# Side-chain swaps in a nanobody against a Bacillales adhesin

The target is an adhesin from Bacillales, possibly a single domain of it: MIITDQAKSYIEKMMKENGEINLRFTFEGIGCCGPNFGVTLSEQQEDDKVEIINGINVSVDKRVVDATENITLDFEGTEEDGGLVFQNNNSCC

The starting binder is a nanobody, numbered sequentially along its chain: QLQLVESGGGLVQAGGSMRLSCAASRNIVLNTMGWHRQAPGKQRELVAKIAFKRTYYADSVKGRFTISRDNTKNTVYLQMNSLKVEDTAVYYCAAKSIGQGWAYWGQGTQVTVSS

The two are predicted to dock like this:
Amino acid sequence: MIITDQAKSYIEKMMKENGEINLRFTFEGIGCCGPNFGVTLSEQQEDDKVEIINGINVSVDKRVVDATENITLDFEGTEEDGGLVFQNNNSCC
Amino acid sequence: QLQLVESGGGLVQAGGSMRLSCAASRNIVLNTMGWHRQAPGKQRELVAKIAFKRTYYADSVKGRFTISRDNTKNTVYLQMNSLKVEDTAVYYCAAKSIGQGWAYWGQGTQVTVSS
Repeated sequence: MIITDQAKSYIEKMMKENGEINLRFTFEGIGCCGPNFGVTLSEQQEDDKVEIINGINVSVDKRVVDATENITLDFEGTEEDGGLVFQNNNSCC
Repeated sequence: QLQLVESGGGLVQAGGSMRLSCAASRNIVLNTMGWHRQAPGKQRELVAKIAFKRTYYADSVKGRFTISRDNTKNTVYLQMNSLKVEDTAVYYCAAKSIGQGWAYWGQGTQVTVSS
């Protein structure tokens, strides 16, 4: 998993505004290409895979570890009109 | 999985005000959140959305409706003022998934504006 510097800057801003220090990849059910995942600012859960990526505390639900291993979390658009995106997020449907 | 529950709907007289709430089951600070509505016999339409510090409003509600959120309570609000009979609809809270459209939906709350 890669977190770009642009994504890092946005995530750190949201962490500061919300008093959170952990980025969590959540299980969002099963899709046609396997597990779906989401991203939120929340505490680590028991049995999460934990690591620091580009200086960000990251925890990953064990059910989505394989699905998130090769993604890039990036930021597209301007600071005021942009958002987080996944690069290399395979669209098998 | 993200679950959304709307509340605050009901019957209100034209010209009145009402505030809808949407409680999220987890932190939504990274999500684009929105309110959609569906009037009888019509297609569901986006009413308002909030992402980051930016808001969007449909032309039919600009100046009358205000979307906001409280990230400490994981809650999104729609303040509806100067209500009209044509605002009568089921109002749905929705959230975008990163890389997808509106992926998470509440079950809706009825708003009825009487003349």

All structures and binding outcomes described here are computed predictions, not measurements.

1. What does V29L+K53N+Y104R do to the starting design? The predicted effect is negative. In the starting binder, V29 in CDR1 rests on target N18 and L41, K53 in CDR2 forms a salt bridge with target E17, and Y104 in CDR3 hydrogen-bonds to target E28. Arginine could in principle pair with that glutamate, but the variant cannot be placed reliably on the target, so its contacts are unknown. The swaps are dropped.

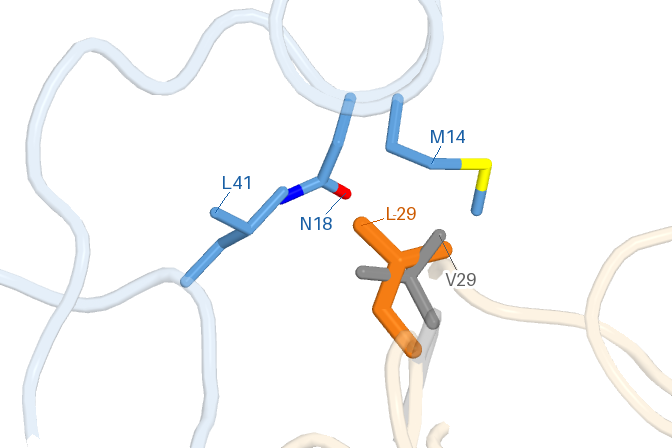
V29L beside target M14, N18 and L41, with the old side chain in gray, the new one in orange and target residues in blue. Each close-up shows one of several predicted models, with close polar atoms joined by dashes; some don't hold up in repeat predictions, and the text doesn't count them.

2. How does F52Y+I98L+Y104F fare? It scores about level with the starting design, which stays. Binder Y52 keeps the phenylalanine's contacts with target Y10 and M14 but loses K13, while binder L98 keeps target V39, L84 and F86 but loses V85. Lacking a hydroxyl, F104 lies against target E28 without the hydrogen bond, and the K53 salt bridge also goes. Similar side chains seem to preserve enough of the packing.

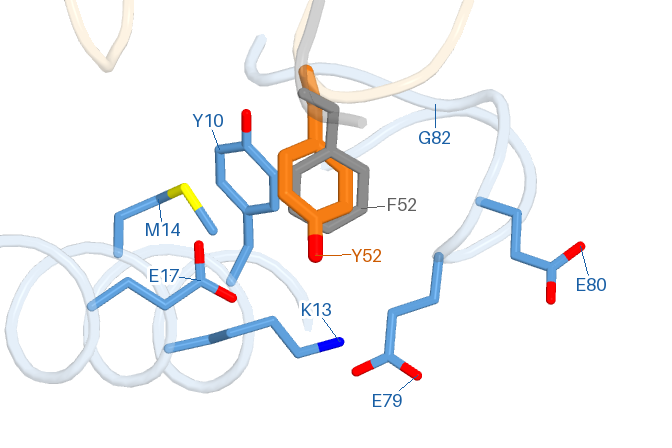
F52Y among target Y10, K13, M14, E17, E79, E80 and G82.

3. What follows from L30D+R54G+I98P? The combination is expected to hurt, and it is discarded. Binder L30 ordinarily sits among target M14, V39, T40, L41 and L84, I98 covers the neighboring nonpolar strand residues, and R54 hydrogen-bonds to the backbone of target E80. No dependable complex emerges for the variant. Burying aspartate in a greasy patch is a plausible cost, as is proline's constraint on the backbone, but their effects cannot be separated.

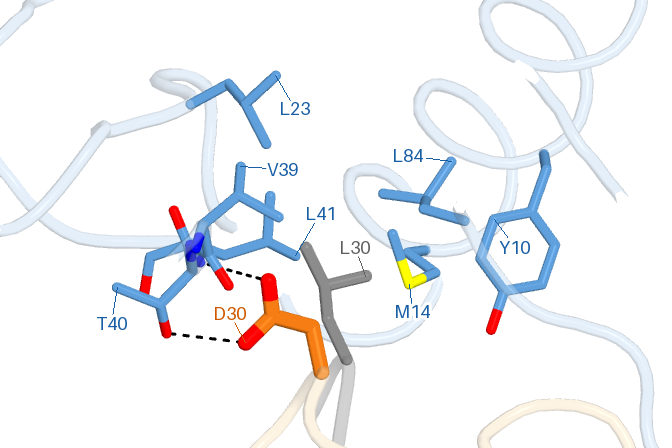
L30D with target M14, V39, T40, L41 and L84 around it.

4. What if CDR1 takes R26N+N27S+V29M? This scores below the starting design, which is retained. Binder R26 has a salt bridge with target E28, and binder N27 hydrogen-bonds to target T40 and the backbone of L41. Asparagine cannot supply the charge at 26, serine has less reach at 27, and methionine needs more room at 29. Any of these might matter, since the variant's position on the target is uncertain.

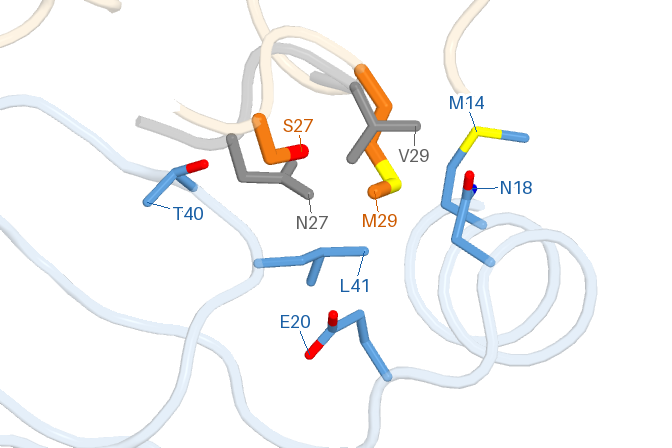
V29M and N27S near target M14, N18, E20, T40 and L41.

5. Where does F52L+K53D+I98F lead? It is computed to be unfavorable and is set aside. The binder loses the ring that lies on target Y10, K13 and M14, gains an acid where lysine pairs with target E17, and carries a larger group at 98. Charge repulsion and crowding are reasonable guesses, though there is no trustworthy bound structure to check them against.

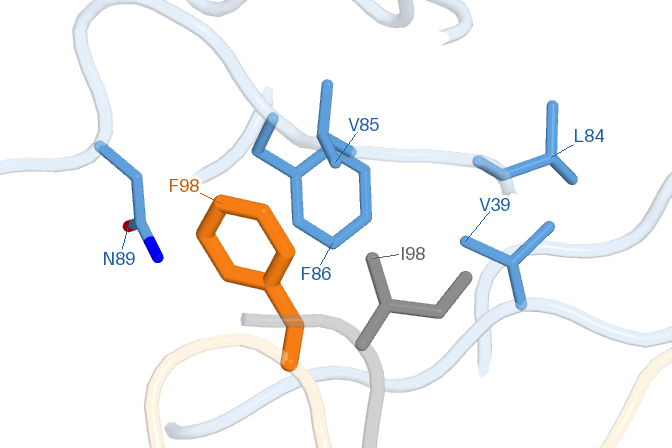
I98F, with the variant laid onto the earlier design's pose, beside target V39, L84, V85, F86 and N89.

6. Does L30V+F52N+I98Y help or hurt? It is expected to hurt, so the starting design stands. All three binder positions contribute nonpolar packing: valine shortens the side chain at 30, asparagine removes the ring at 52, and tyrosine adds bulk and a hydroxyl at 98. The fit around target M14, V39 and L84 may suffer, but the modelled arrangement is too doubtful to show how.

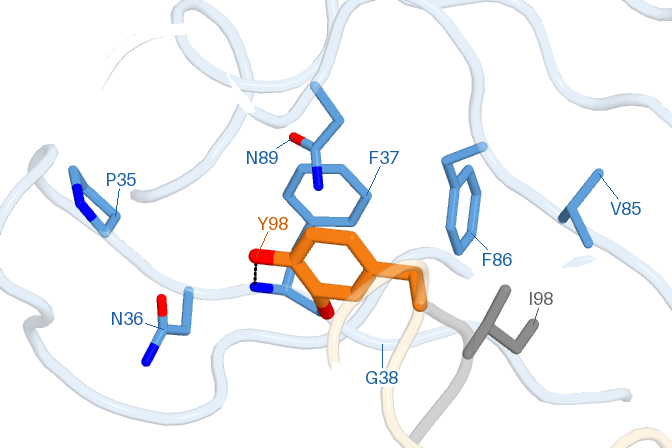
I98Y with target P35, N36, F37, G38, V85, F86 and N89.

7. What comes of R26H+F52H+R54H? The predicted effect is positive, and this becomes the best design so far. Binder H26 gives up the salt bridge to target E28 and finds no lasting partner. H52 keeps only target M14, while H54 hydrogen-bonds to the backbone of target E79 instead of E80, against which it still rests. The K53 salt bridge is lost too. These contacts do not explain the gain, and no single histidine can claim it.

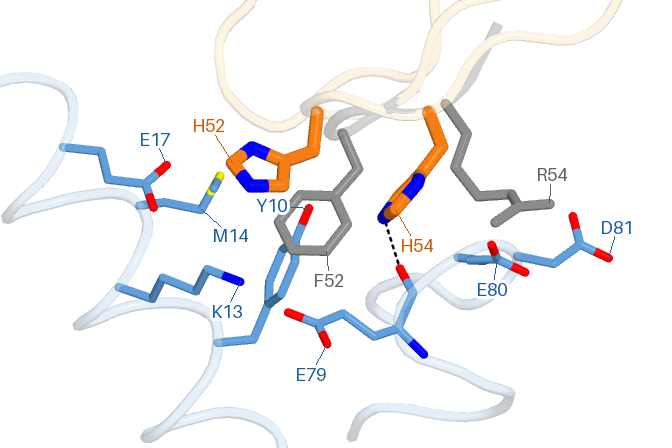
F52H and R54H facing target Y10, K13, M14, E17, E79, E80 and D81.

8. With those histidines in place, what does H52N+Y104H do? It scores below the best design so far and is not kept. Binder N52 touches target M14 as histidine does, and position 104 only grazes target E28 before and after. Binder V29 loses a contact with target M14, but so small a change leaves the result largely unexplained.

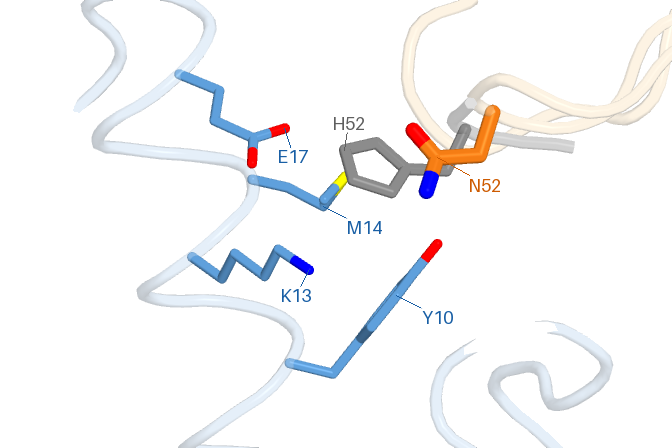
H52N beside target Y10, K13, M14 and E17.

9. How about V29Q+K53N+Y104K? The predicted effect is strongly negative, and the swaps are dropped. In the best design so far, binder K53 and Y104 hardly reach target E17 and E28, whereas V29 nestles against target M14, N18 and L41. That casts suspicion on the longer, polar glutamine, although the variant has no reliable placement and the other swaps may contribute.

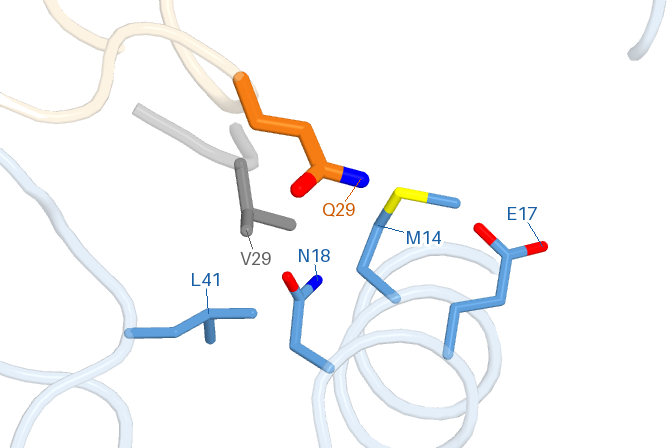
V29Q near target M14, E17, N18 and L41.

10. What happens with V29Q+L30W+H54K? It scores far below the best design so far, which remains in place. Binder V29 and L30 share target M14 and L41, and both are replaced by larger residues, while lysine replaces the histidine that bonds to the backbone of target E79. The prediction settles on no convincing complex. Overfilling the CDR1 contact is a plausible reading.

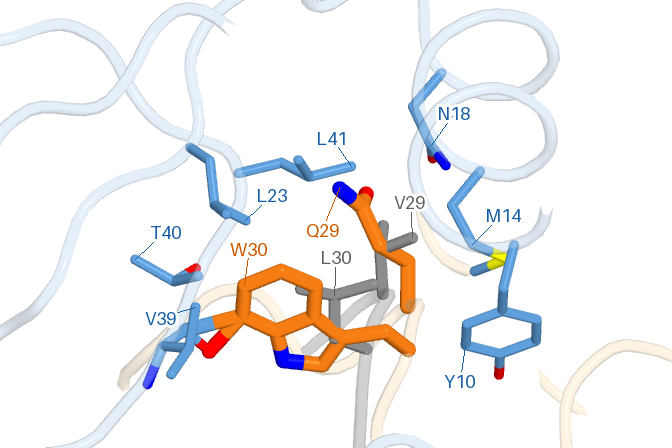
L30W and V29Q among target Y10, M14, N18, L23, V39, T40 and L41.

11. What is the effect of H26R+H54R+Y104W? It is computed to be favorable, and all three swaps are carried forward. Binder R26 regains its salt bridge with target E28 and touches target T26, and R54 moves the hydrogen bond back to the backbone of target E80. W104 lays its broad ring against target E28, which tyrosine only brushes, and binder N27 adds a hydrogen bond to target T40. Better engagement of E28 may account for the gain. The best design so far now differs from the start by F52H+Y104W.

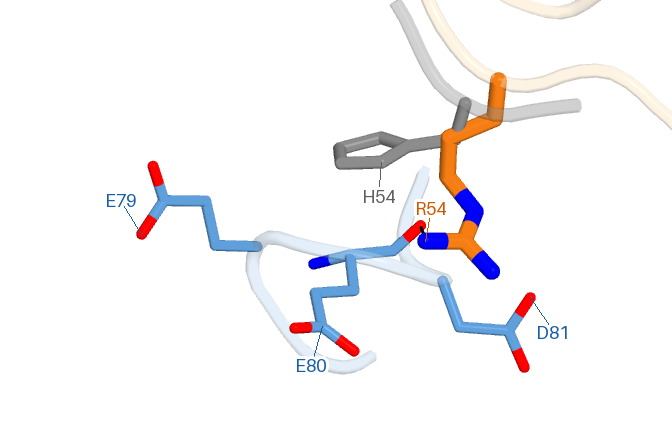
H54R beside target E79, E80 and D81.

12. How does R26F+L30H+R54K compare? It is expected to hurt badly and is discarded. Phenylalanine cannot make binder R26's salt bridge, and histidine brings polar ring atoms to the patch that L30 covers, around target M14, V39 and L84. Lysine at least preserves the charge at 54. With no credible bound arrangement, the lost charge pair and the polarity at 30 remain inferred causes.

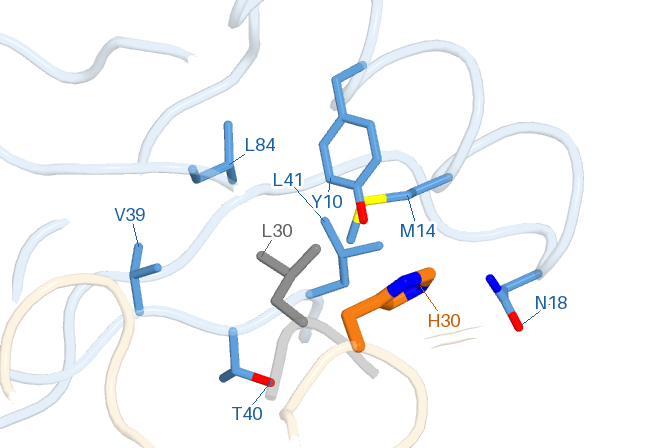
L30H with target Y10, M14, N18, V39, T40, L41 and L84.

13. What does V29A+I98E bring? The predicted effect is negative, so the pair is not adopted. Binder A29 only skims target N18 and L41, where valine packs. E98 still meets target V39, L84 and F86 but loses V85. Elsewhere, binder N27 loses hydrogen bonds to target T40 and L41, and H52 loses the one it now makes to target E17. A carboxylate against nonpolar side chains is a likely burden, though this step does not isolate it.

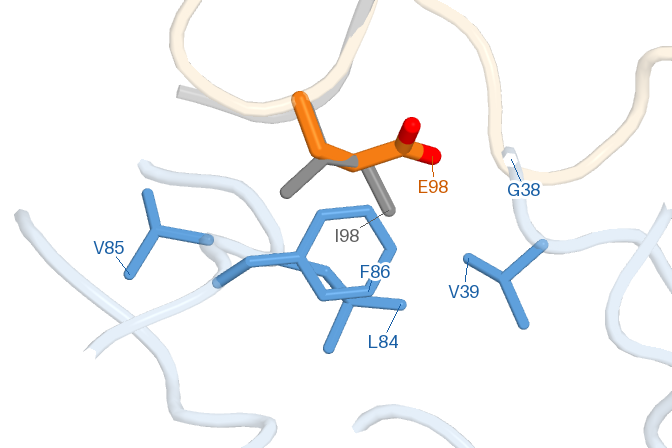
I98E against target G38, V39, L84, V85 and F86.

14. Where does L30I+H52F+W104Y land? It scores below the best design so far and is dropped. Binder I30 holds target M14, V39 and L84 but misses T40 and L41, where N27 also loses hydrogen bonds. Meanwhile F52 spreads across target Y10, K13, M14 and E17 without histidine's hydrogen bond, K53 recovers its salt bridge, and Y104 hydrogen-bonds to target E28. Leucine's shape may matter more than those gains, but the two reversions could also carry the cost.

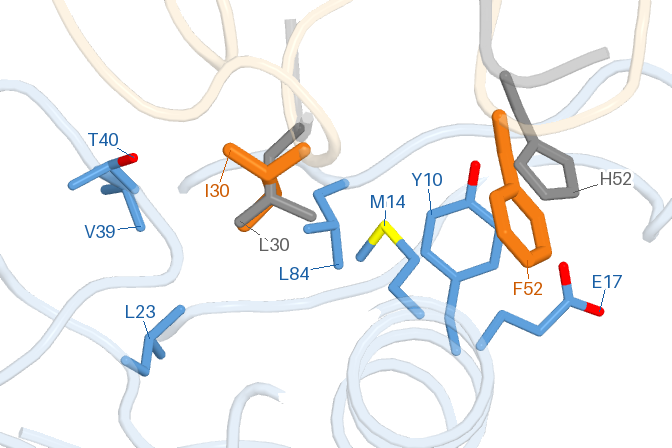
L30I and H52F with target Y10, M14, E17, L23, V39, T40 and L84.

15. What should we expect from R26Y+V29Y? The pair is computed to be strongly unfavorable, and neither swap is kept. Binder Y26 trades the salt bridge with target E28 for a hydrogen bond and leans on target T40. Y29 touches target N18 but no longer L41. Because step 7 gains without that salt bridge, its loss seems an incomplete explanation, and a ring may simply be too large at 29.

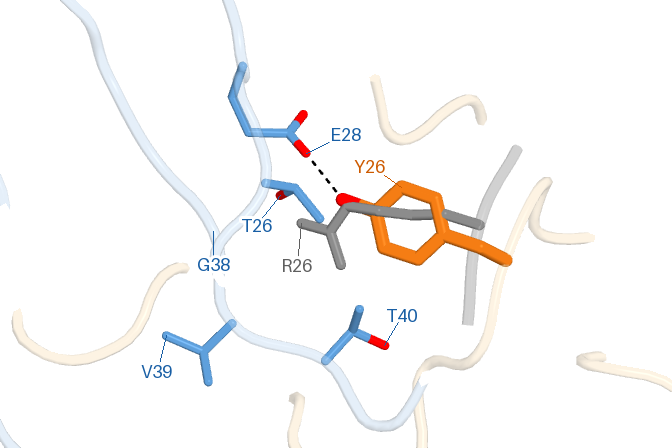
R26Y near target T26, E28, G38, V39 and T40.

16. Which way does N27E+H52Y+I98L move the design? The predicted effect is negative, leaving the best design so far unchanged. Binder E27 keeps its hold on target L41 but loses the hydrogen bonds to T40, and L98 again misses target V85. Y52 retains the bond to target E17 and covers more of the helix, while R54 adds contacts with target E79. The losses along the target's strands may outweigh these additions.

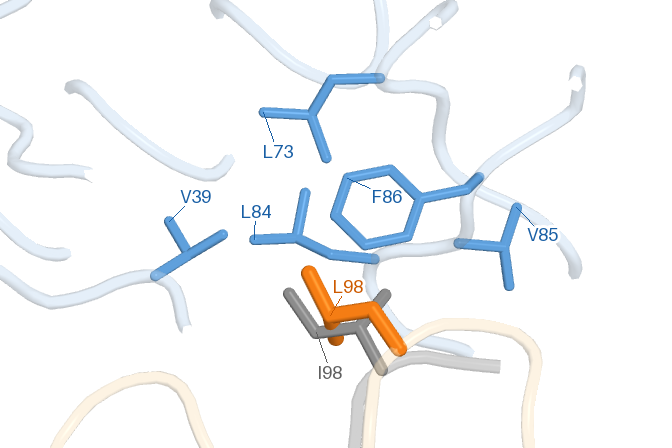
I98L beside target V39, L73, L84, V85 and F86.

17. What about H52Y+S97P? It is expected to hurt and is set aside. Binder Y52 keeps target M14 and the hydrogen bond to E17, and adds packing against K13 and E17. Neither serine nor proline at 97 holds a contact with the target, and binder N27 loses a hydrogen bond to target T40. Proline might strain CDR3 next to I98, or histidine might suit 52 better, but the contacts do not decide it.

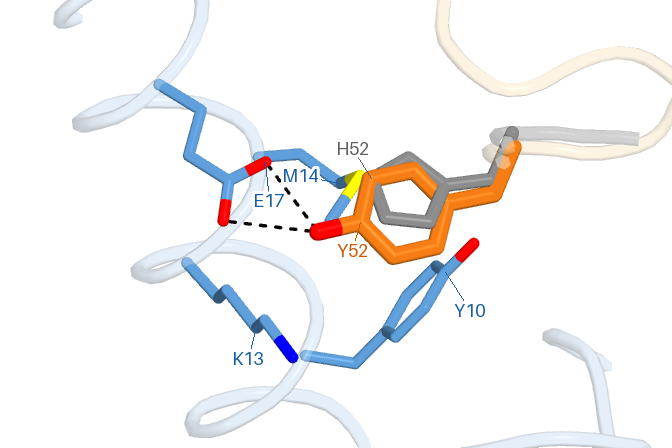
H52Y facing target Y10, K13, M14 and E17.

18. What results from V29A+R54G? It scores far above the best design so far and takes its place. Binder A29 makes only glancing contact with target M14, N18 and L41, and N27 loses some hydrogen bonding. Where R54 bonds to and rests on target E80, G54 pairs with it backbone to backbone. Binder A51 now meets target D81, H52 bonds to the backbone of target E79, and R26 reaches target T40. Glycine may let CDR2 settle closer to this loop. Each swap also appears in an unfavorable combination, in steps 3 and 13, and neither is tested alone, so the credit belongs to the pair.

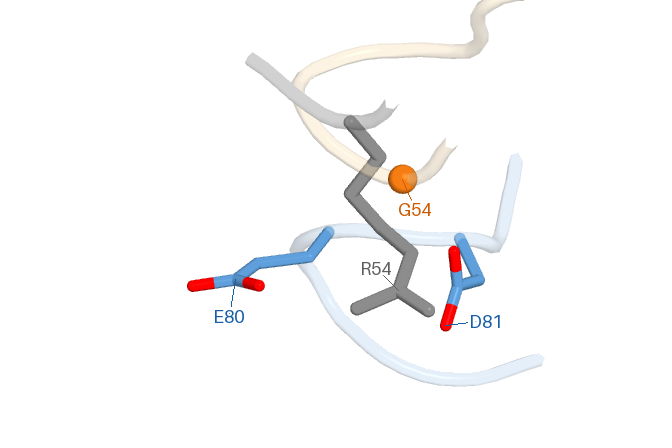
R54G beside target E80 and D81.

The best design overall carries V29A+F52H+R54G+Y104W, has a confidently predicted interface and scores far above the start: QLQLVESGGGLVQAGGSMRLSCAASRNIALNTMGWHRQAPGKQRELVAKIAHKGTYYADSVKGRFTISRDNTKNTVYLQMNSLKVEDTAVYYCAAKSIGQGWAWWGQGTQVTVSS

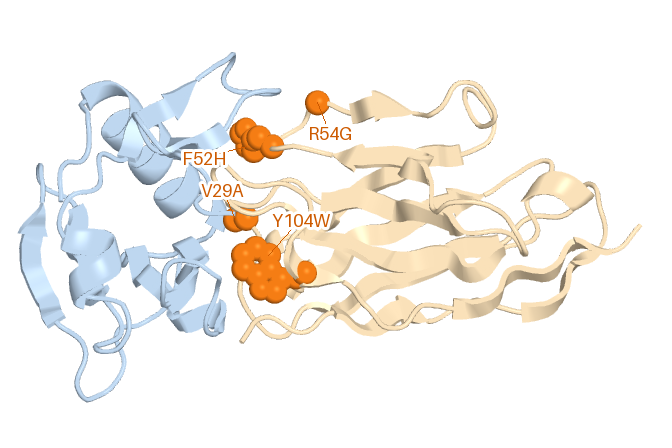
The whole final complex, with the target in pale blue, the binder in pale orange and side chains that differ from the start as orange spheres.

What, then, does this target want from a binder? The predictions favor a nonpolar center, with binder L30 on target M14, V39, T40, L41 and L84, and binder I98 on target V39, L84, V85 and F86. Every variant that replaces L30 scores lower, and at 98 only leucine appears in a variant that holds level.

Around that center, they favor binder R26 as a charge partner for target E28 and W104 as a broad ring that packs against and hydrogen-bonds to the same residue, supported by framework Q1 and L2. Binder N27 holds the strand at target T40 and L41. In CDR2, they favor histidine at 52, which reaches target M14, E17 and E79, and glycine at 54, with the backbone of binder residues 52 to 54 bonding to that of target E80. Position 29 does best when small.

The predictions argue against charged, polar or bulky residues at 30 and 98, and against anything larger than valine at 29. They also give no assurance that an added salt bridge or wider aromatic contact will help. Because every step combines swaps, these preferences are inferences from how whole combinations fare.